Substitutions in an antibody Fv against a PEGA domain protein

The target is a PEGA domain protein from Thermaceae.

Target sequence: MLLGGLGLWWRGRAPDPARPTLYPVEFRLEPPGPRASVAVLEAPEGSQMPVGVELAEVPGVVVFDRPGVYRIRVRVPGRVPVESLIEVPSPGGVSIHLR

Starting antibody Fv, heavy and light chains, each numbered sequentially from its first residue: VH: EVQLVQSGAEVKKPGESLKISCQAFGYDREFLQVEWIRQMPGQGLEWIGLIADLMKVINYNENFKGQATLSADKSSSTAYLQWSSLKASDTAMYFCARRSDDPDEQHALAYWGQGTMVTVSS VL: DVVMTQTPLSLPVTPGEPASISCTSGQSLLLSSGDSYLHWYLQKPGQSPKLLIYKVSNRLSGVPDRFSGSGSGTDFTLKISRVEAEDVGVYFCSQRRQSPLTFGQGTKLEIK

Here is the predicted structure of the unmutated complex.
């Protein structure tokens, strides 16, 4: 099978691509109790996750568009954000250690 | 290469609403993602917000919450900015933009539409 | 919001001479990776902004090497070693360390 995936568009007619595989990841906070927001600061090659904006609230599930290593920021309101590296997929979820 | 094509200039009266479009080419339409920036005449750049359709993310600058509404139509690869109850001070060039997919550049706005001039006057 | 302050706001330059633009952020733009999310854009007259330099010092492909960026943390500089007529426009620094994305006020570079 040739994977010539050039990602090119032409003359306003593009094939309807297959829906991309998505990777839900459960986020837990340690210690539990606070609620926080999550942003992606760095995404792996090929990811089209929005970067530098708050994506979702945690604890909870955040959905990623590609496997790889992500740098994320977790912010509890009024506190200094925590940066962490996570790997996707993560079927057991991730625990973010607050400060 | 990604290209962003915006709808044409508009002349509006105070109190009217606005809906402008940004059609994207050169990427997988499942990943429609657009940011909106405005530039008032002779002034700097203000970020309005971001919509990423696949991830169901809409993020607004707090200064524009309640005024701006972002939406997307994946089937036409088009993002929209709606603005309710325009004021004369909303006269501006409105840009759509998109980040690079390059991991080293993904925080920057690599692709910009040509801009849509919106004039709000009596 | 992270306030970005540019100086000067107006920069008349004789062709062939150097130019320097300062950008100061109200908060550190440094990530734990060591990168700073400080970018430079040029808006030529009648055009949309175009990315020139990303993460302080990295020139986008096609940007002449007379453009250079430096700095870290909160203080950043864009330099043009020898200004040419095509360099006329408004230069903006920006940060993406935190939402909302914010820009400096712009520096209008003109040939005098």
């Amino acid at each position: 099978m040739l994977l010539g995936g050039l990602g090119l568009w032409w003359r306003g007619r593009a094939p309807d691509p297959a829906r991309p595989t998505l990777y839900p990841v459960e986020f837990r906070l340690e210690p539990p109790g606070p609620r926080a927001s999550v942003a992606v600061l760095e995404a792996p090659e090929g990811s089209q996750m929005p970067v530098g904006v708050e994506l979702a609230e945690v604890p909870g599930v955040v959905v990623f568009d590609r496997p790889g290593v992500y740098r994320i920021r977790v912010r509890v309101p009024g506190r200094v954000p925590v940066e962490s590296l996570i790997e996707v997929p993560s079927p057991g979820g991730v625990s973010i250690h607050l400060r | 290469e990604v290209q962003l094509v915006q709808s044409g200039a508009e002349v509006k009266k105070p109190g009217e609403s606005l809906k402008i479009s940004c059609q994207a080419f050169g990427y997988d339409r499942e990943f429609l993602q657009v940011e909106w920036i405005r530039q008032m005449p002779g002034q700097g750049l203000e970020w309005i917000g971001l919509i990423a359709d696949l991830m169901k993310v809409i993020n607004y600058n707090e200064n524009f919450k309640g005024q701006a509404t972002l939406s997307a139509d994946k089937s036409s690869s088009t993002a929209y900015l709606q603005w309710s109850s325009l004021k004369a001070s909303d006269t501006a060039m409105y840009f759509c933009a998109r980040r690079s997919d390059d991991p080293d550049e993904q925080h920057a706005l690599a692709y910009w539409g040509q801009g849509t001039m919106v004039t709000v006057s009596s | 919001d992270v306030v970005m302050t540019q100086t000067p706001l107006s920069l008349p330059v004789t062709p062939g001479e150097p130019a320097s633009i300062s950008c100061t952020s109200g908060q550190s733009l440094l990530l734990s990776s060591g990168d700073s999310y400080l970018h430079w854009y040029l808006q030529k007259p009648g055009q949309s902004p175009k990315l020139l330099i990303y993460k302080v010092s990295n020139r986008l492909s096609g940007v002449p090497d007379r453009f250079s960026g430096s700095g870290s943390g909160t203080d950043f500089t864009l330099k043009i070693s020898r200004v040419e007529a095509e360099d006329v426009g408004v230069y903006f620094c920006s940060q993406r360390r935190q939402s909302p994305l914010t820009f400096g006020q712009g520096t209008k570079l003109e040939i005098k």

The structures and every effect on binding described here are computed, not measured in an experiment.

What does the heavy chain substitution M55F do in CDR-H2? The mutant is predicted to bind better than the starting design, so it becomes the parent sequence. M55 packs against target M49 and P50. F55 keeps both contacts and adds target Q48 and D65, while heavy R99 gains a hydrogen bond to the backbone of Q48. A likely reason is that the broad aromatic ring covers more of this surface than the methionine did.

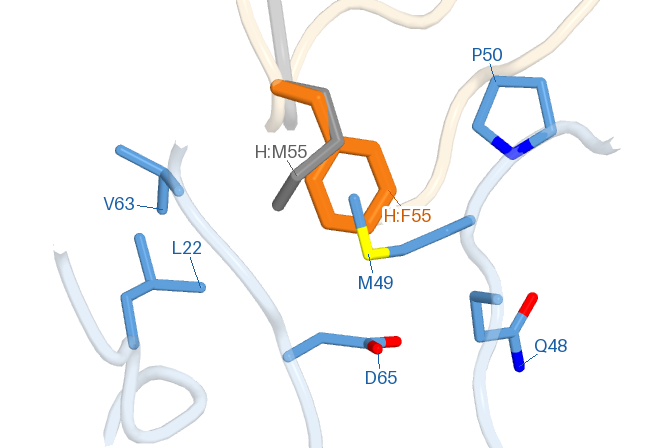
Close-up of heavy M55F, with the old side chain in gray, the new one in orange and target residues L22, Q48, M49, P50, V63 and D65 in blue. Throughout, dashed lines are the polar contacts of just the one model drawn; only those that persist from model to model count as bonds in the text.

With F55 in place, what follows from heavy P103R, in CDR-H3? Predicted affinity is higher again, and R103 joins the parent sequence. P103 only packs on target E45. R103 packs on both P44 and E45, its side chain hydrogen-bonds to the backbone of A43, and its own backbone hydrogen-bonds to E45. Nearby, heavy R99 trades its bond to the Q48 backbone for one to the M49 backbone, and light R96 loses its contacts with V51. The gain probably reflects the reach and polarity of arginine, which proline lacks.

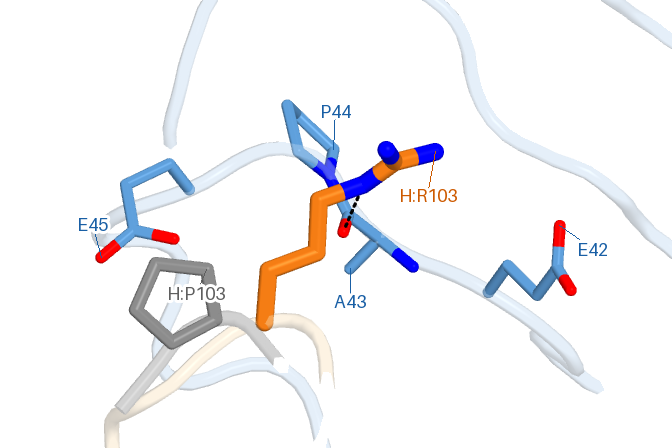
Close-up of heavy P103R beside target residues E42, A43, P44 and E45.

Could a second arginine in the same loop, heavy Q106R, act in a similar way? This mutant is predicted to bind worse, and the parent sequence keeps Q106. There, Q106 hydrogen-bonds to the backbone of target A43 and packs on A43 and V51. R106 still packs on V51 but leaves A43 and bonds to the backbone of S47 instead. Heavy R99 loses its own bonds to the backbones of S47 and M49 and turns to Q48, and heavy Q33 loses its bond to the Q48 backbone. The larger side chain seems to disturb a network that the smaller glutamine leaves intact.

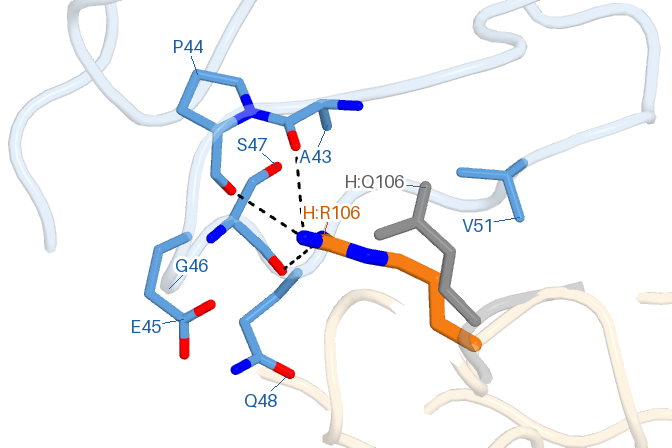
Close-up of heavy Q106R with target residues A43, P44, E45, G46, S47, Q48 and V51.

What if the charge is reversed at a neighboring CDR-H3 position, with heavy R99E? Predicted affinity is far lower, so the parent sequence stands. R99 hydrogen-bonds to the backbones of target S47 and M49 and packs on Q48. For E99 the model finds no placement it can trust, so the new contacts cannot be read. A negative charge may simply be unwelcome here, but that rests on chemistry rather than on a visible clash.

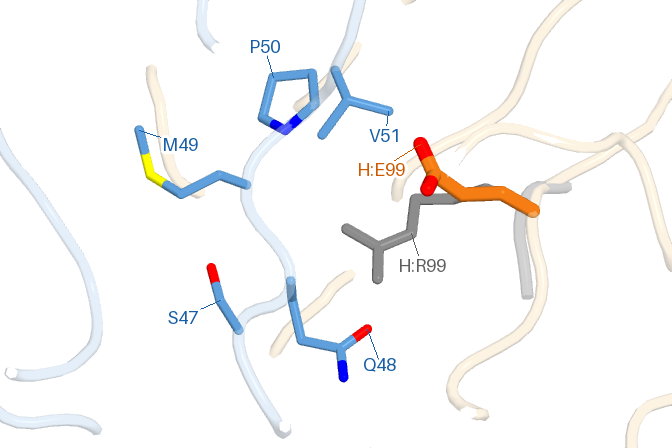
Close-up of heavy R99E with target residues S47, Q48, M49, P50 and V51.

And if the same residue loses its charge and becomes aromatic, as in heavy R99F? The mutant is predicted to bind about as well as the parent sequence, which is kept. F99 gives up both backbone hydrogen bonds, yet still packs on target Q48 and adds P50. Around it, heavy R103 loses its packing on P44 and its backbone bond to E45, while heavy D28 reaches P17 and the light chain gains contacts with V51. Aromatic packing on a proline plausibly makes up for the missing hydrogen bonds.

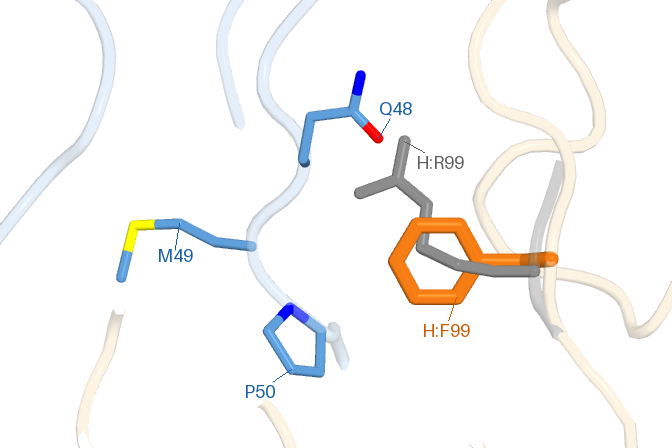
Close-up of heavy R99F with target residues Q48, M49 and P50.

How does the triple mutant N59F/R99T/D101L fare, with one heavy chain substitution in CDR-H2 and two in CDR-H3? It is predicted to bind far worse, and none of the three is carried forward. N59 packs on target V53 and hydrogen-bonds to the backbone of E54; F59 only packs on E54. T99 makes no steady contact in place of the arginine's several, and position 101 touches the target only lightly before and after. Heavy Q106 also loses its bond to the A43 backbone. The small T99 may be too short to replace R99, but the three effects cannot be separated.

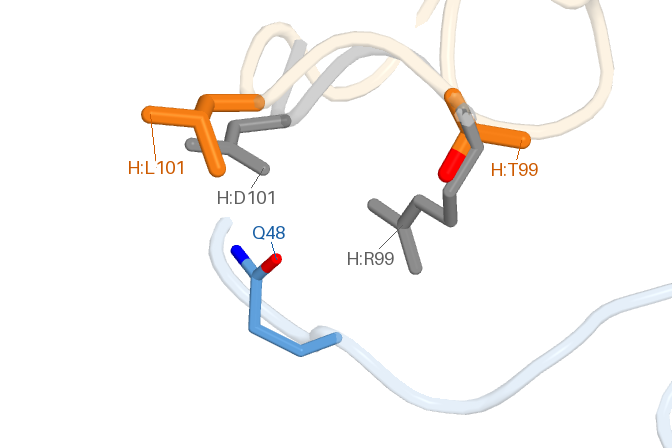
Close-up of heavy R99T and D101L with target residue Q48.

What does heavy N59Y do on its own? Predicted affinity is lower, and the parent sequence retains N59. Y59 still packs on target V53 and adds packing on E54, but the hydrogen bond to the E54 backbone is gone. Elsewhere, light S99 gains a bond to the G52 backbone and light L31 loses its packing on E42. The inference is that the small polar asparagine's hydrogen bond counts for more than the extra aromatic surface.

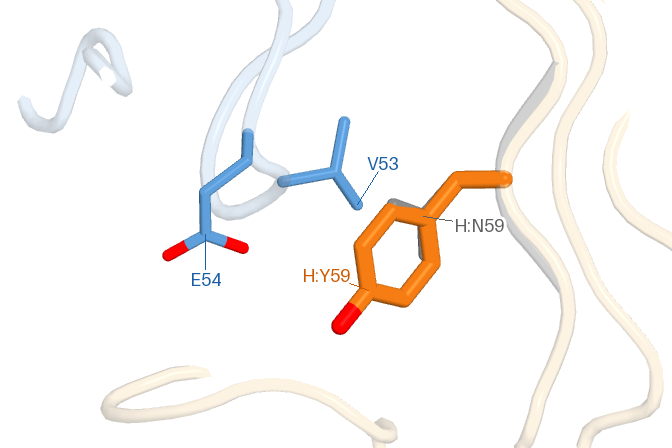
Close-up of heavy N59Y with target residues V53 and E54.

Returning to position 99 in CDR-H3, is heavy R99K, which preserves the positive charge, any different? The predictions barely separate this mutant from the parent sequence, which remains unchanged. K99 keeps the hydrogen bond to the backbone of target M49, loses the one to S47, and packs on P50 rather than Q48. Lysine is also long and positively charged, which probably explains why the swap is tolerated.

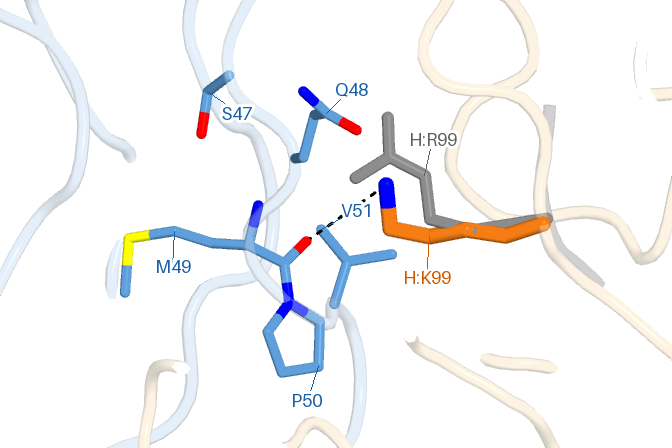
Close-up of heavy R99K with target residues S47, Q48, M49, P50 and V51.

What happens in CDR-H2 when a small residue is enlarged, by heavy A52I? The mutant is predicted to bind far worse, and A52 stays in the parent sequence. A52 packs on target P50. With I52 the model offers no reliable pose, so no replacement contacts can be described. The likeliest reading is size: the bulkier isoleucine may not fit where alanine does.

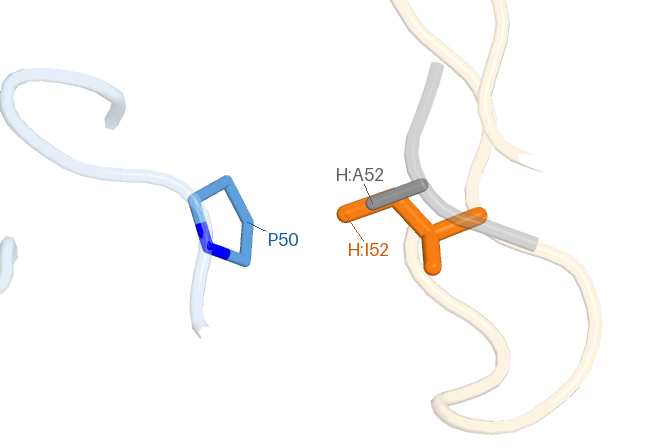
Close-up of heavy A52I with target residue P50.

On the light chain, can S99R in CDR-L3 make use of a nearby acidic residue? It does so in the model, yet predicted affinity is lower and the parent sequence is kept. R99 retains the serine's packing on target V53 and forms a salt bridge with E54. Heavy F31 also gains packing on D65, while light L31 loses its packing on E42. These contacts do not explain the decline; on paper, more is gained than lost.

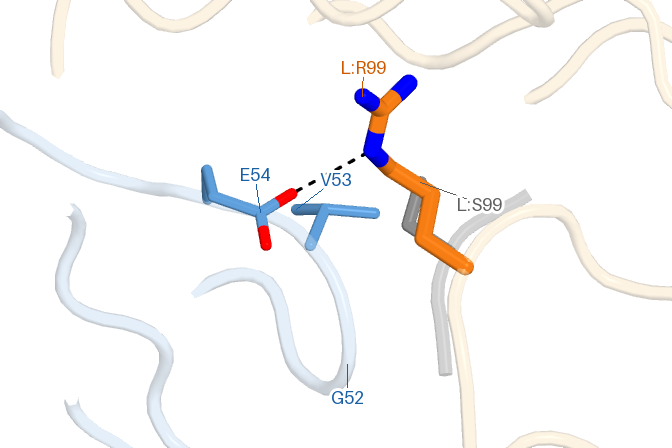
Close-up of light S99R with target residues G52, V53 and E54.

Does side chain length matter for an acid in CDR-H3, as tested by heavy D102E? The computed effect is close to nil, and D102 remains. Both residues place a negative charge near target E45, which is also negative. Aspartate and glutamate differ only slightly in length, so the unfavorable charge pairing is the same either way.

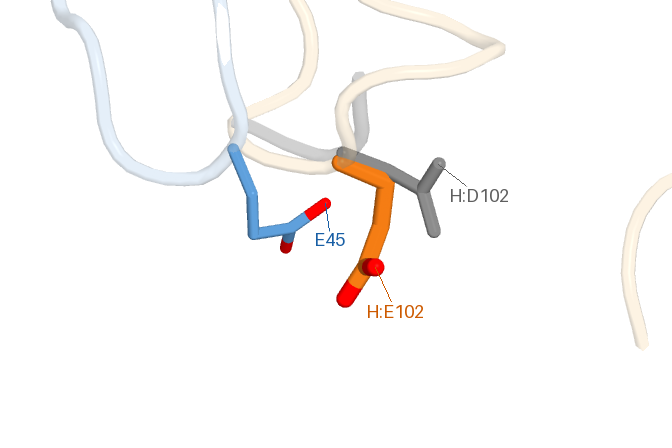
Close-up of heavy D102E with target residue E45.

What of a heavy chain mutant with D28M in CDR-H1 and F55Y/N59G in CDR-H2? It is predicted to bind worse, so the parent sequence is unchanged. D28 touches target A18 only lightly, and M28 has no steady contact. Y55 keeps the packing on M49, P50 and D65 and adds a hydrogen bond to D65, but no longer packs on Q48. G59 loses everything N59 offered at V53 and E54, as expected for a residue without a side chain. Heavy E30 and R103 also lose packing, on P20 and on P44 and E45. The share of each substitution is unknown.

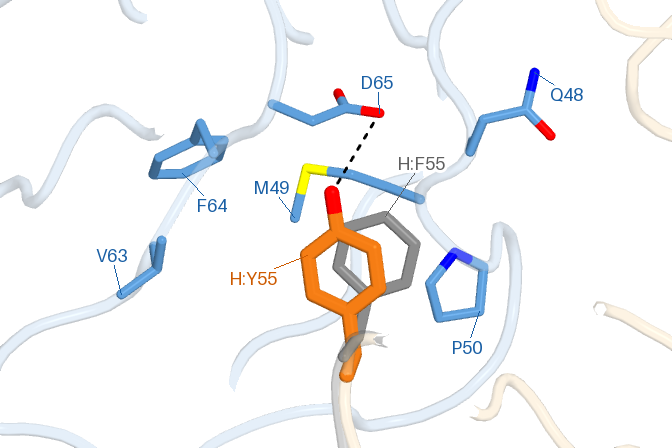
Close-up of heavy F55Y with target residues Q48, M49, P50, V63, F64 and D65.

What comes of combining heavy E30Y in CDR-H1 with light R97L/Q98D in CDR-L3? This mutant is predicted to bind better, and all three substitutions enter the parent sequence. E30 packs on target P20; Y30 packs on R19 as well. Light R97 sits near the like-charged R73 while forming a salt bridge with E83. L97 gives up both, keeping only its backbone hydrogen bond to R73. Light Q98 hydrogen-bonds to R75, whereas D98 forms salt bridges with both R73 and R75. A negative charge suits this positive patch, though the trio does not show which change matters most.

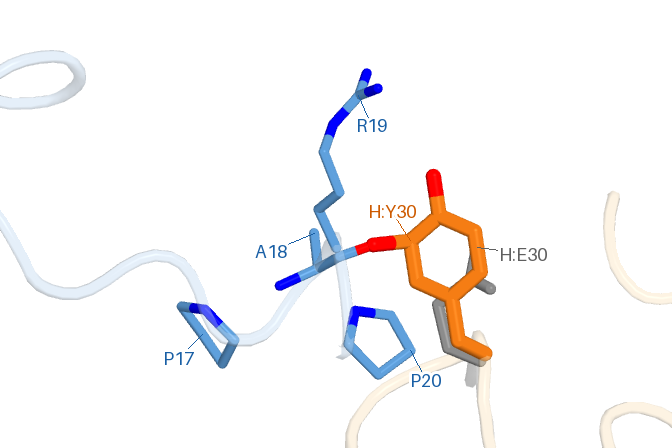
Close-up of heavy E30Y with target residues P17, A18, R19 and P20.

Is the heavy chain's CDR-H3 sensitive to proline at position 101, through D101P? Predicted affinity is essentially level, and the parent sequence keeps D101. Both residues make only light contact with target E45, G46, S47 and Q48. With so little at stake at this position, a neutral result is unsurprising.

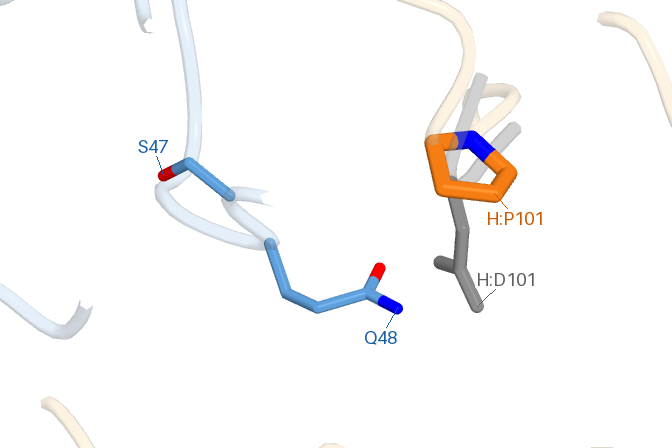
Close-up of heavy D101P with target residues S47 and Q48.

What if only the CDR-H1 change is undone, with heavy Y30E? The mutant is predicted to bind about equally well, and Y30 is retained. E30 still packs on target P20 but loses R19, while light Y37 gains packing on L41. The tyrosine's extra contact therefore seems to add little, which suggests that the earlier gain came mostly from the light chain pair.

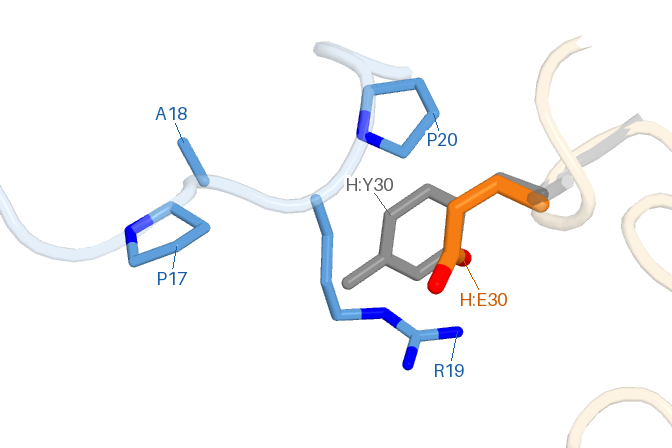
Close-up of heavy Y30E with target residues P17, A18, R19 and P20.

Which sequence is best overall? It is the parent sequence carrying heavy E30Y/M55F/P103R and light R97L/Q98D, predicted to bind far better than the starting design.

Best design, heavy and light chains: VH: EVQLVQSGAEVKKPGESLKISCQAFGYDRYFLQVEWIRQMPGQGLEWIGLIADLFKVINYNENFKGQATLSADKSSSTAYLQWSSLKASDTAMYFCARRSDDRDEQHALAYWGQGTMVTVSS VL: DVVMTQTPLSLPVTPGEPASISCTSGQSLLLSSGDSYLHWYLQKPGQSPKLLIYKVSNRLSGVPDRFSGSGSGTDFTLKISRVEAEDVGVYFCSQRLDSPLTFGQGTKLEIK

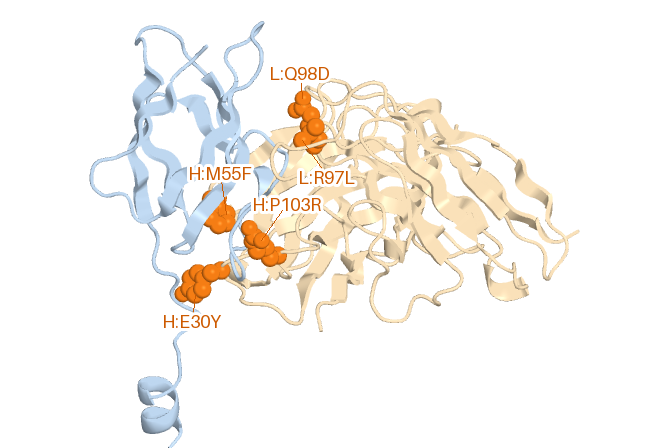
The whole final complex, with the target in pale blue, the binder in pale orange and the side chains that differ from the start as orange spheres.

What, then, does this target want from a binder? At the loop around target Q48, M49 and P50, the predictions favor an aromatic residue at heavy 55, with F better than M; Y was tried only in a losing combination. They favor a small residue at heavy 52, where A is far better than I. At heavy 59 they favor N, which packs on V53 and bonds to the E54 backbone; Y is worse, and F and G appear only in mutants that lost ground for reasons not isolated.

In CDR-H3, heavy 103 favors a long, polar R near A43, P44 and E45, while heavy 106 favors Q over R. Heavy 99 accepts R, K or F, but E is strongly disfavored, and T is doubtful because it was tested only alongside other changes. Heavy 101 and 102 are tolerant in the substitutions tried, as is heavy 30, where Y and E score alike.

On the light chain, the predictions favor L97 and D98 together facing the target's R73 and R75, although neither was tested alone. At light 99 they favor S over R, even though R gains a salt bridge. The broader caution is that an added contact does not guarantee a gain: avoid bulk at heavy 52, negative charge at heavy 99, and any swap that gives up the hydrogen bonds of heavy N59 or Q106.